# A nanobody against an adaptin-like domain

One phenylalanine on a target helix sits in the middle of this binding site, ringed by nanobody side chains. The target is a clathrin/coatomer adaptor adaptin-like N-terminal domain-containing protein from candidate-phyla bacteria. No binder here has been made or tested; all structures and outcomes are computed.

Target sequence: MDTIKECFEMILQGRMDDSRRAARLVRKLVYCSGVKGKYEDIQNLVKDAPEVYNKISEDWRRENFVVVVSVVYFLHDREAEPDFLFPWFFQLLQHPNGVIRYATVRMLSHELGPLSVYNRIPGFKTDGLTIFKTETS

Starting nanobody: QVQLQESGGGLVQAGGSLRLSCVASGRSISTDLVVWFRQAPGKERKFVAAILGGKTFYAESVKGRFTISRDNAKNTVHLQMNSLKPEDTAVYYCHSLDLKTAEGYWGKGTQVTVSS

Numbering runs sequentially along each chain, not by an antibody scheme. That phenylalanine is target Phe90, and the binder's Leu33, Val35, Phe37, Phe47, Ala50 and Phe57 surround it. Each mutant is made from the parent, the best binder so far, and compared with it.

## CDR1, CDR2 and the rim of CDR3

Binder Lys55 in CDR2 grazes target Leu112 and Val117, while Thr101 in CDR3 has no steady partner. Does K55P with T101E strengthen or weaken the complex?

Result: The prediction is that it weakens it greatly. No reliable binding pose emerges. Such faint original contacts do not explain this, though proline may distort CDR2.

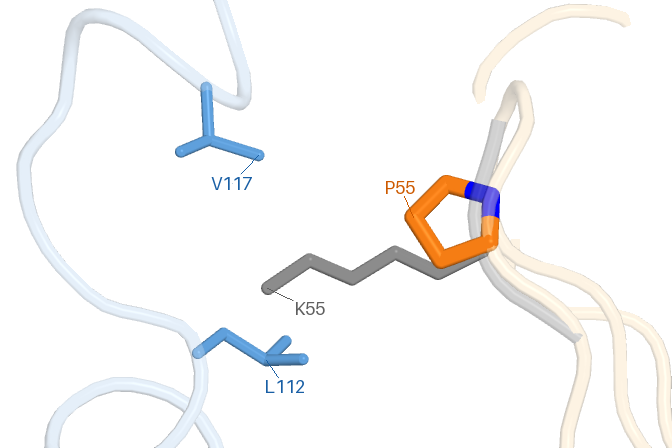
K55P near target Leu112 and Val117, with the old side chain gray, the new one orange and target residues blue. Only one of the repeated predictions is pictured each time, with dashes for its possible hydrogen bonds; only those that persist from model to model count as bonds in the text.

Leu33 in CDR1 rests on target Phe90. For L33R, paired with T101R at the unengaged threonine, which way does binding change?

Result: Downward: predicted binding deteriorates sharply. The mutant cannot be placed with confidence. Burying a charge in a hydrophobic cluster could be costly, but either arginine may be responsible.

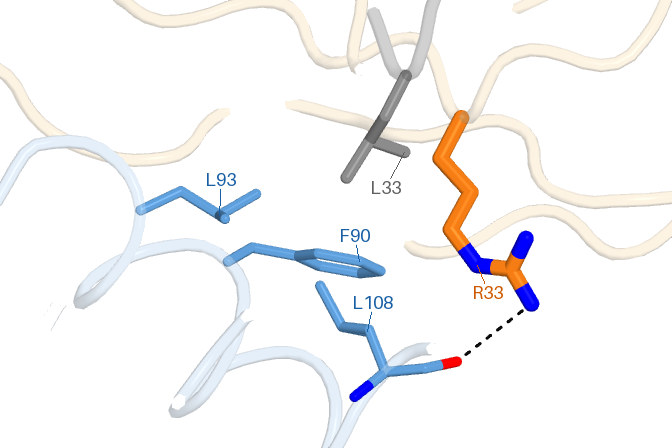
L33R beside target Phe90, Leu93 and Leu108.

Binder Leu33 shares target Phe90 with binder Phe57, which also meets target Phe86. If we swap in L33Q and F57S, does the binder hold on any differently?

Result: Yes, it is predicted to lose much of its hold. Its position becomes uncertain, plausibly because two polar side chains cover those aromatic rings poorly.

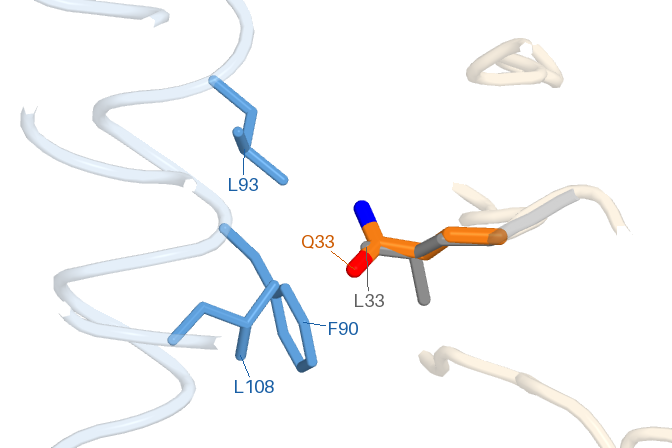
L33Q with target Phe90, Leu93 and Leu108.

## Around the target's aromatic pair

Binder Ala50 touches target Phe90, and binder Phe57 spans target Phe86 and Phe90. Which direction does affinity move with A50P and F57L?

Result: Downward, in the model. Pro50 still touches target Phe90, but Leu57 keeps only target Phe86. The pose shifts: binder Lys55 gains target Leu112, while the framework loses its backbone hydrogen bonds to target Gln91 and binder Trp106 leaves target Gln94. Those losses may outweigh the gain.

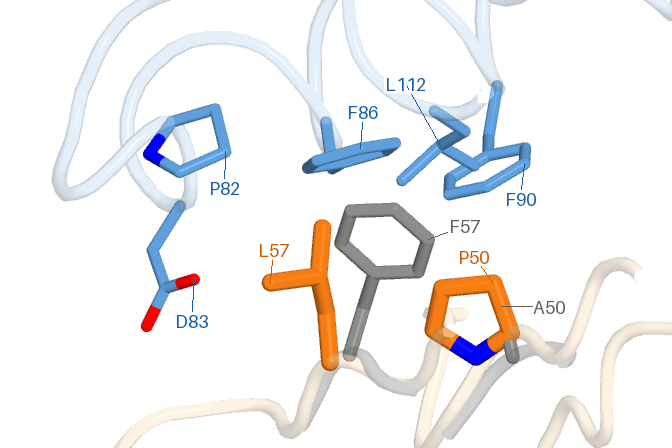
F57L and A50P among target Asp83, Phe86, Phe90 and Leu112.

F57A removes the ring lying against target Phe86 and Phe90, and T101E puts an acid where there is no steady contact. Does the pair sacrifice binding strength?

Result: Yes, a great deal of predicted strength is sacrificed. No convincing pose remains. Alanine is probably too short to bridge the rings, although the glutamate may also contribute.

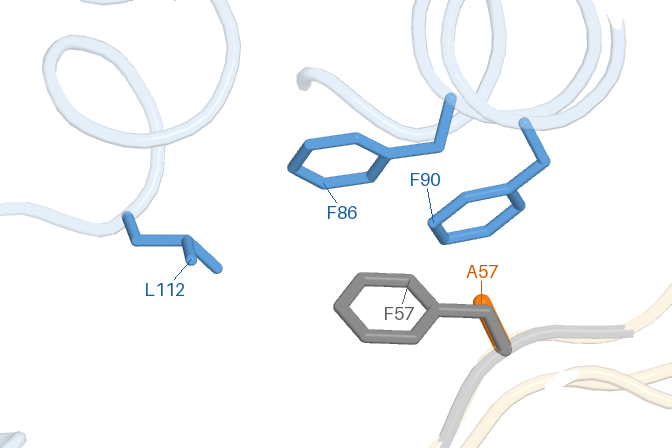
F57A facing target Phe86, Phe90 and Leu112.

Binder Ala50 sits against target Phe90, and binder Leu97 against target Leu93. Following A50L and L97Y, how does the mutant compare with the parent?

Result: It is expected to bind worse. Its placement is unresolved. Both side chains grow, so crowding is a reasonable guess.

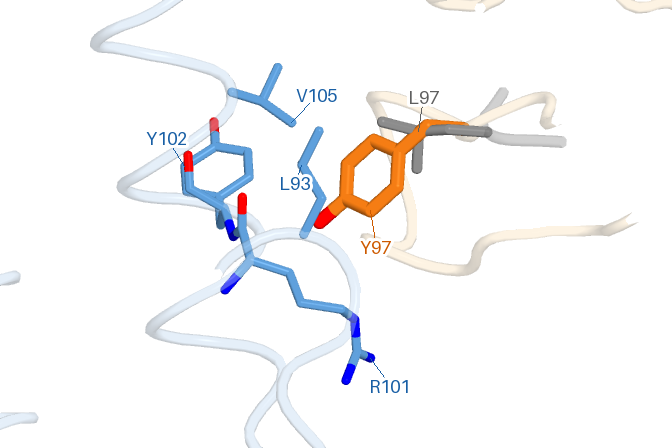
L97Y near target Leu93, Arg101, Tyr102 and Val105.

Binder Val34 makes no lasting contact, whereas binder Phe57 lies on target Phe86 and Phe90. Does V34M with F57Y strengthen or weaken the complex?

Result: It strengthens the modelled complex, and this mutant becomes the parent. Tyr57 keeps both aromatic contacts, Met34 has no steady partner, and binder Val35 slips off target Phe90. The contacts leave the gain unexplained. Tyrosine's hydroxyl may suit the polar edge of the patch, or methionine may improve the nanobody's own packing.

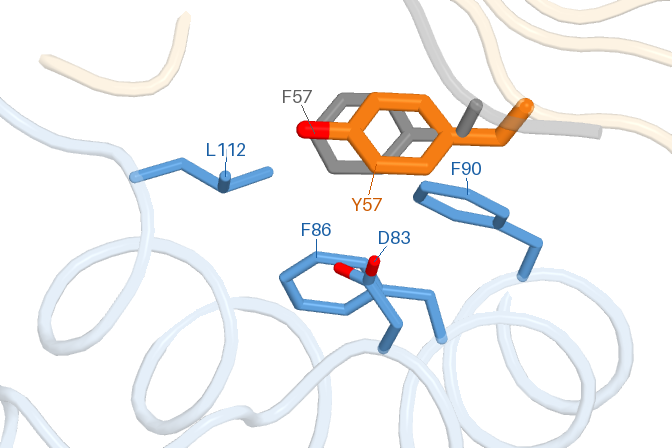
F57Y beside target Asp83, Phe86, Phe90 and Leu112.

## The loops facing target Leu112

In this parent, binder Val35 just brushes target Leu93, and binder Leu52 leans on target Leu112. For V35Y with L52W, which way does binding change?

Result: Downward: computed binding deteriorates severely. The model finds no dependable arrangement, perhaps because two bulky rings keep the surfaces from closing.

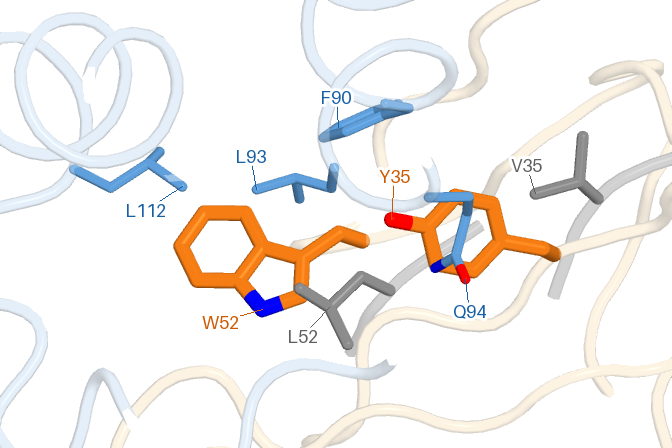
V35Y and L52W with target Phe90, Leu93, Gln94 and Leu112.

Binder Tyr57 covers the aromatic pair, while binder Leu99 touches target Leu112 and makes a backbone hydrogen bond to target Ser109. If we swap in Y57L and L99W, does the hold change?

Result: Yes, the predicted hold is far weaker. Leu57 meets target Phe86, Phe90 and Leu112; Trp99 meets target Val105 and Ser109 without the hydrogen bond. In the shifted pose, binder Val35 regains target Phe90 and binder Lys63 forms a salt bridge with target Asp83. However, the binder's Leu33, Arg45 and Phe47 lose their respective links to target Phe90, Gln91 and Pro87. The new contacts seem a poor trade.

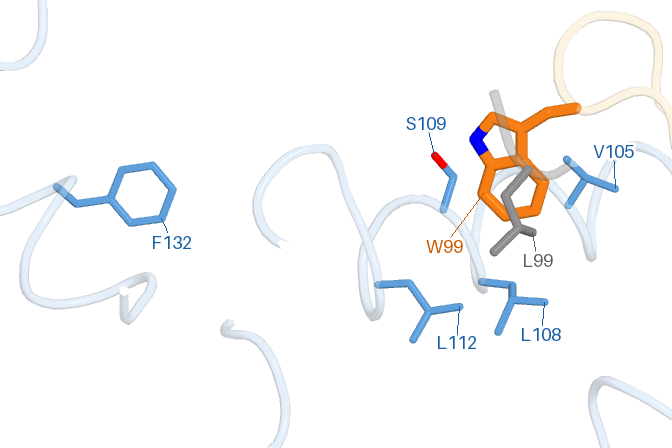
L99W among target Val105, Leu108, Ser109 and Leu112.

Binder Lys100 only skims target Ile131, and binder Tyr57 rests on target Phe86 and Phe90. Which direction does affinity move with Y57H and K100E?

Result: Predicted affinity moves downward. His57 hydrogen-bonds to target Asp83 and touches target Phe86 and Leu112, but leaves Phe90; Glu100 has no steady partner. The pose shifts, adding hydrophobic contacts for binder Leu33 and Val35 but costing the framework its links to target Pro87 and Gln91. That loosened framework may explain the decline.

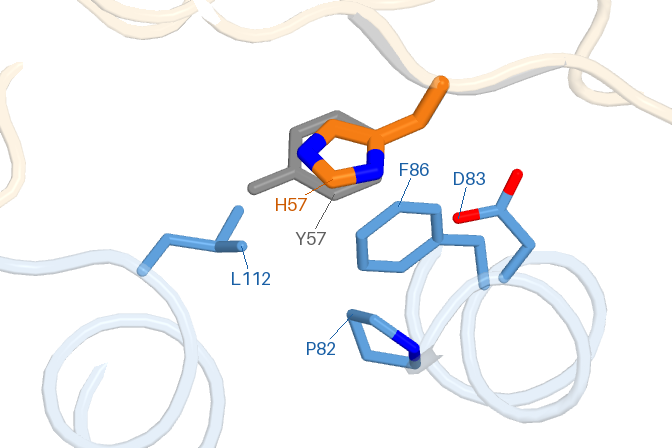
Y57H near target Pro82, Asp83, Phe86 and Leu112.

## CDR3 and CDR2 on either side of the patch

Binder Lys55 now has no steady contact, and binder Thr101 lightly touches target Lys133. Does K55N with T101E sacrifice binding strength?

Result: Yes, predicted strength falls steeply. The nanobody adopts a different pose, with neither new residue engaging the target. Glutamate might be expected to pair with the nearby lysine, yet no salt bridge forms. The contacts offer no clear cause for the fall.

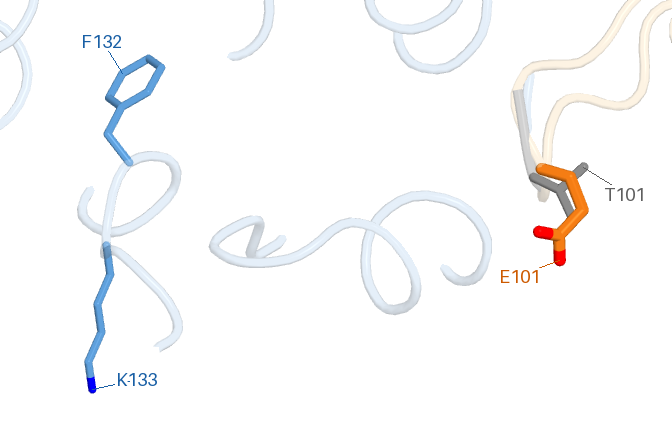
T101E beside target Phe132 and Lys133.

Y57E replaces the ring on target Phe86 and Phe90, and T101S trims the threonine grazing target Lys133. How does this mutant compare with the parent?

Result: It is predicted to bind far worse. No trustworthy pose is found. A carboxylate likely suits neither the aromatic patch nor nearby target Asp83, though the serine's share is unknown.

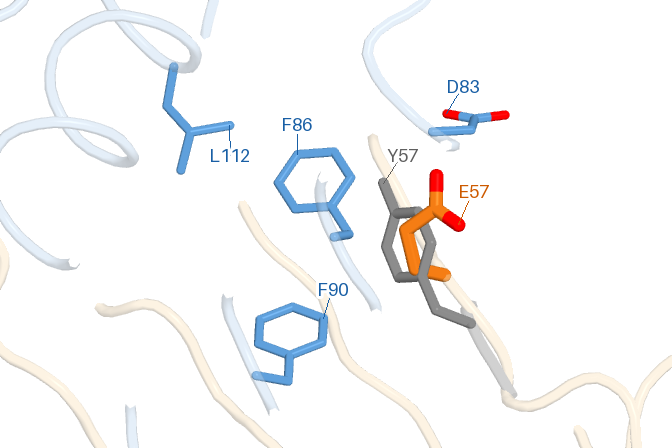
Y57E facing target Asp83, Phe86, Phe90 and Leu112.

Binder Leu97 nestles against target Leu93 and Val105, and binder Ala102 just reaches that valine. Does L97W with A102F strengthen or weaken the complex?

Result: It greatly weakens the modelled complex. Trp97 keeps both partners and adds target Phe132, while Phe102 meets target Val105 and Ser109. But the pose shifts, and binder Phe37 loses target Phe90. Extra bulk in CDR3 may lever the framework away from the central ring.

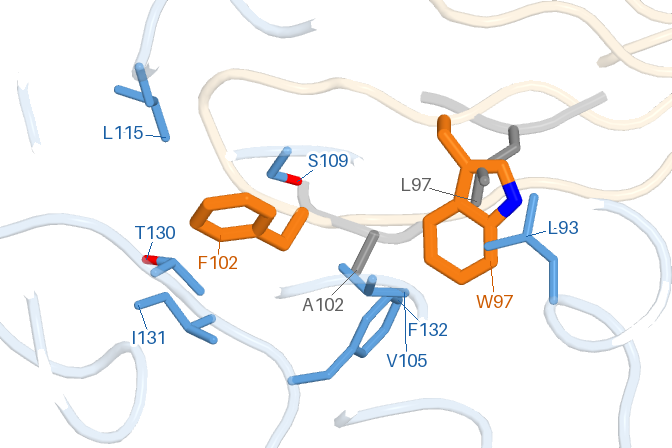
A102F and L97W among target Leu93, Val105, Ser109 and Phe132.

Binder Tyr57 spans the aromatic pair, and binder Glu103 has no regular partner. For Y57A with E103R, which way does binding change?

Result: Downward: predicted binding deteriorates drastically. The pose is undetermined, as in the earlier mutant with alanine here. The missing ring is the common suspect, although neither mutant isolates it.

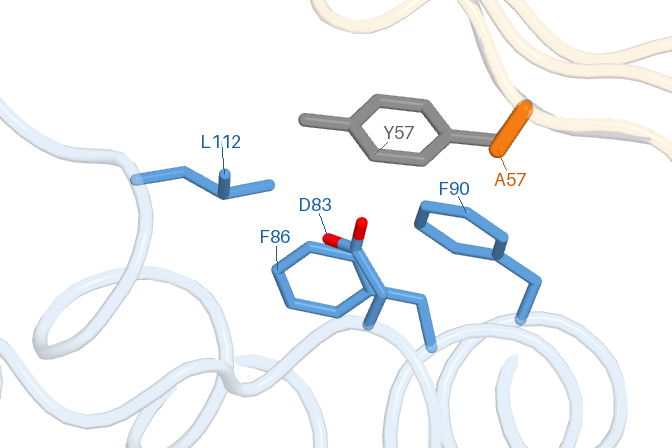
Y57A with target Asp83, Phe86, Phe90 and Leu112.

Y57F takes the hydroxyl off the ring touching target Phe86 and Phe90, and T101K alters the residue brushing target Lys133. With both swapped in, does the binder hold on any differently?

Result: Yes, its computed hold is much poorer. Phe57 keeps both aromatic contacts, and Lys101 has no steady partner, so the contacts reveal little. The lost hydroxyl may matter. So may threonine's small, branched shape, since acidic, basic and neutral replacements all appear in mutants that fare badly.

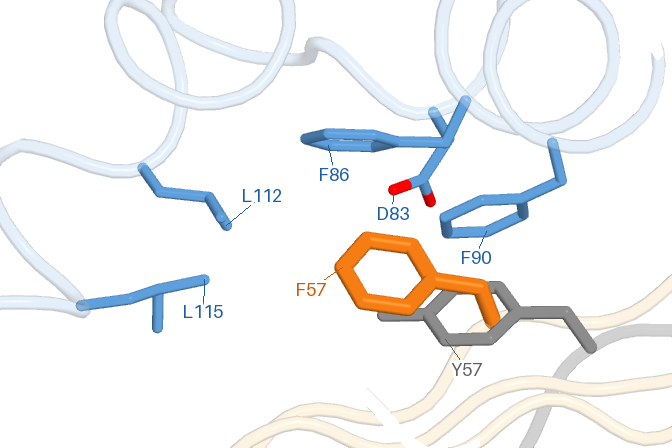
Y57F near target Asp83, Phe86, Phe90 and Leu112.

Binder Leu52 lies against target Leu112, and binder Ala102 is at the edge of contact with target Val105. Which direction does affinity move with L52P and A102P?

Result: Upward, by prediction, and both prolines pass into the new parent. Pro52 retains target Leu112, and Pro102 settles onto target Val105. The pose shifts, and binder Tyr57 now touches and hydrogen-bonds to target Asp83. The prolines may stiffen their loops in a helpful shape with little bulk, but neither can be credited alone.

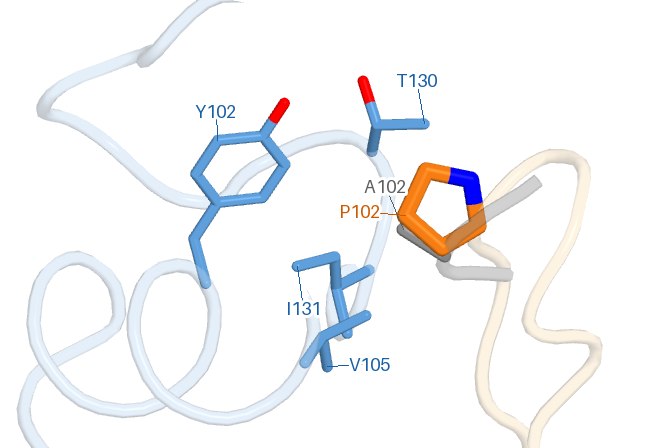
A102P beside target Tyr102, Val105, Thr130 and Ile131.

## The polar edge at target Asp83

Binder Tyr57 now engages target Asp83, Phe86 and Phe90, while binder Leu99 touches target Leu112 and keeps its backbone hydrogen bond to target Ser109. Does Y57F with L99I sacrifice binding strength?

Result: Yes, a large amount of predicted strength is lost. The pose shifts, and although Phe57 and Ile99 touch the same partners, both hydrogen bonds vanish. This suggests that packing alone cannot replace them, without telling us which matters more.

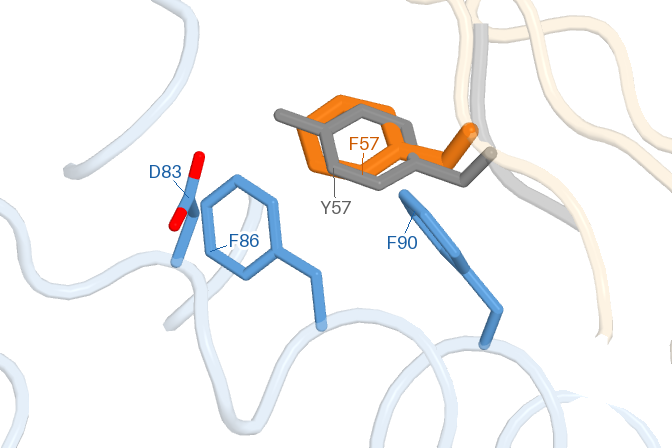
Y57F against target Asp83, Phe86 and Phe90.

Binder Gly104 has no steady contact, while binder Tyr57 links target Asp83 with the aromatic pair. Following Y57R and G104A, how does the mutant compare with the parent?

Result: It is expected to bind far worse. In a different pose, Ala104 touches target Leu93, and Arg57 lies against target Leu112 and Arg78 instead of pairing with Asp83. Lost aromatic packing and repulsion between the arginines are plausible costs.

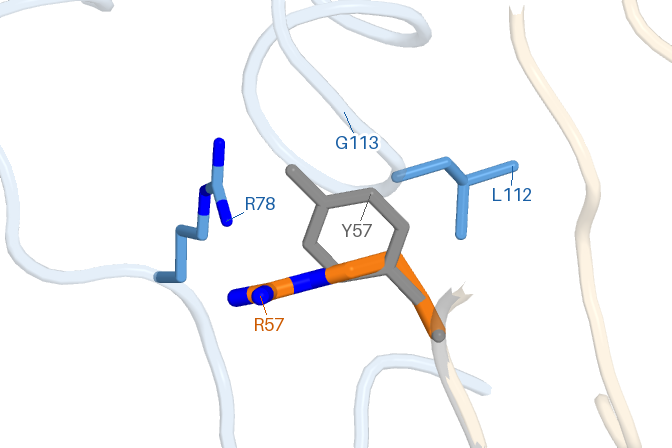
Y57R near target Arg78, Leu112 and Gly113.

## The whole interface

The best design carries V34M, L52P, F57Y and A102P. It is predicted to bind far better than the starting nanobody, with moderate confidence in the modelled interface.

Final sequence: QVQLQESGGGLVQAGGSLRLSCVASGRSISTDLMVWFRQAPGKERKFVAAIPGGKTYYAESVKGRFTISRDNAKNTVHLQMNSLKPEDTAVYYCHSLDLKTPEGYWGKGTQVTVSS

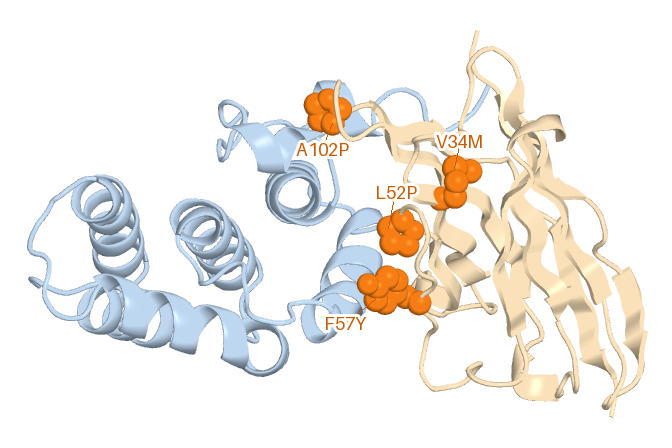
The final complex, with the target pale blue, the binder pale orange, and the V34M, L52P, F57Y and A102P side chains as orange spheres.

What, then, does this target want? The predictions favor a snug hydrophobic collar around target Phe90, built from binder Leu33, Phe47, a small Ala50 and Tyr57. Tyrosine suits that last position best among the residues tried: its ring covers target Phe86 and Phe90 while its hydroxyl can reach target Asp83, which also forms a salt bridge with binder Lys55.

They also favor keeping the framework seated, with binder Arg45 and Phe47 making backbone hydrogen bonds to target Gln91, and binder Phe37, Arg45 and Trp106 against target Gln94. Elsewhere the loops do best with aliphatic side chains: binder Leu97 and Pro102 on target Val105, and binder Pro52 and Leu99 on target Leu112, with the backbone bond to target Ser109 intact.

Because the mutations come in pairs, the cautions are provisional. The predictions discourage polar or charged residues at binder position 33, giving up Tyr57, replacing Thr101, and adding bulk at positions 35, 50, 52, 97 or 99 or an aromatic ring at 102, even when that buys new contacts.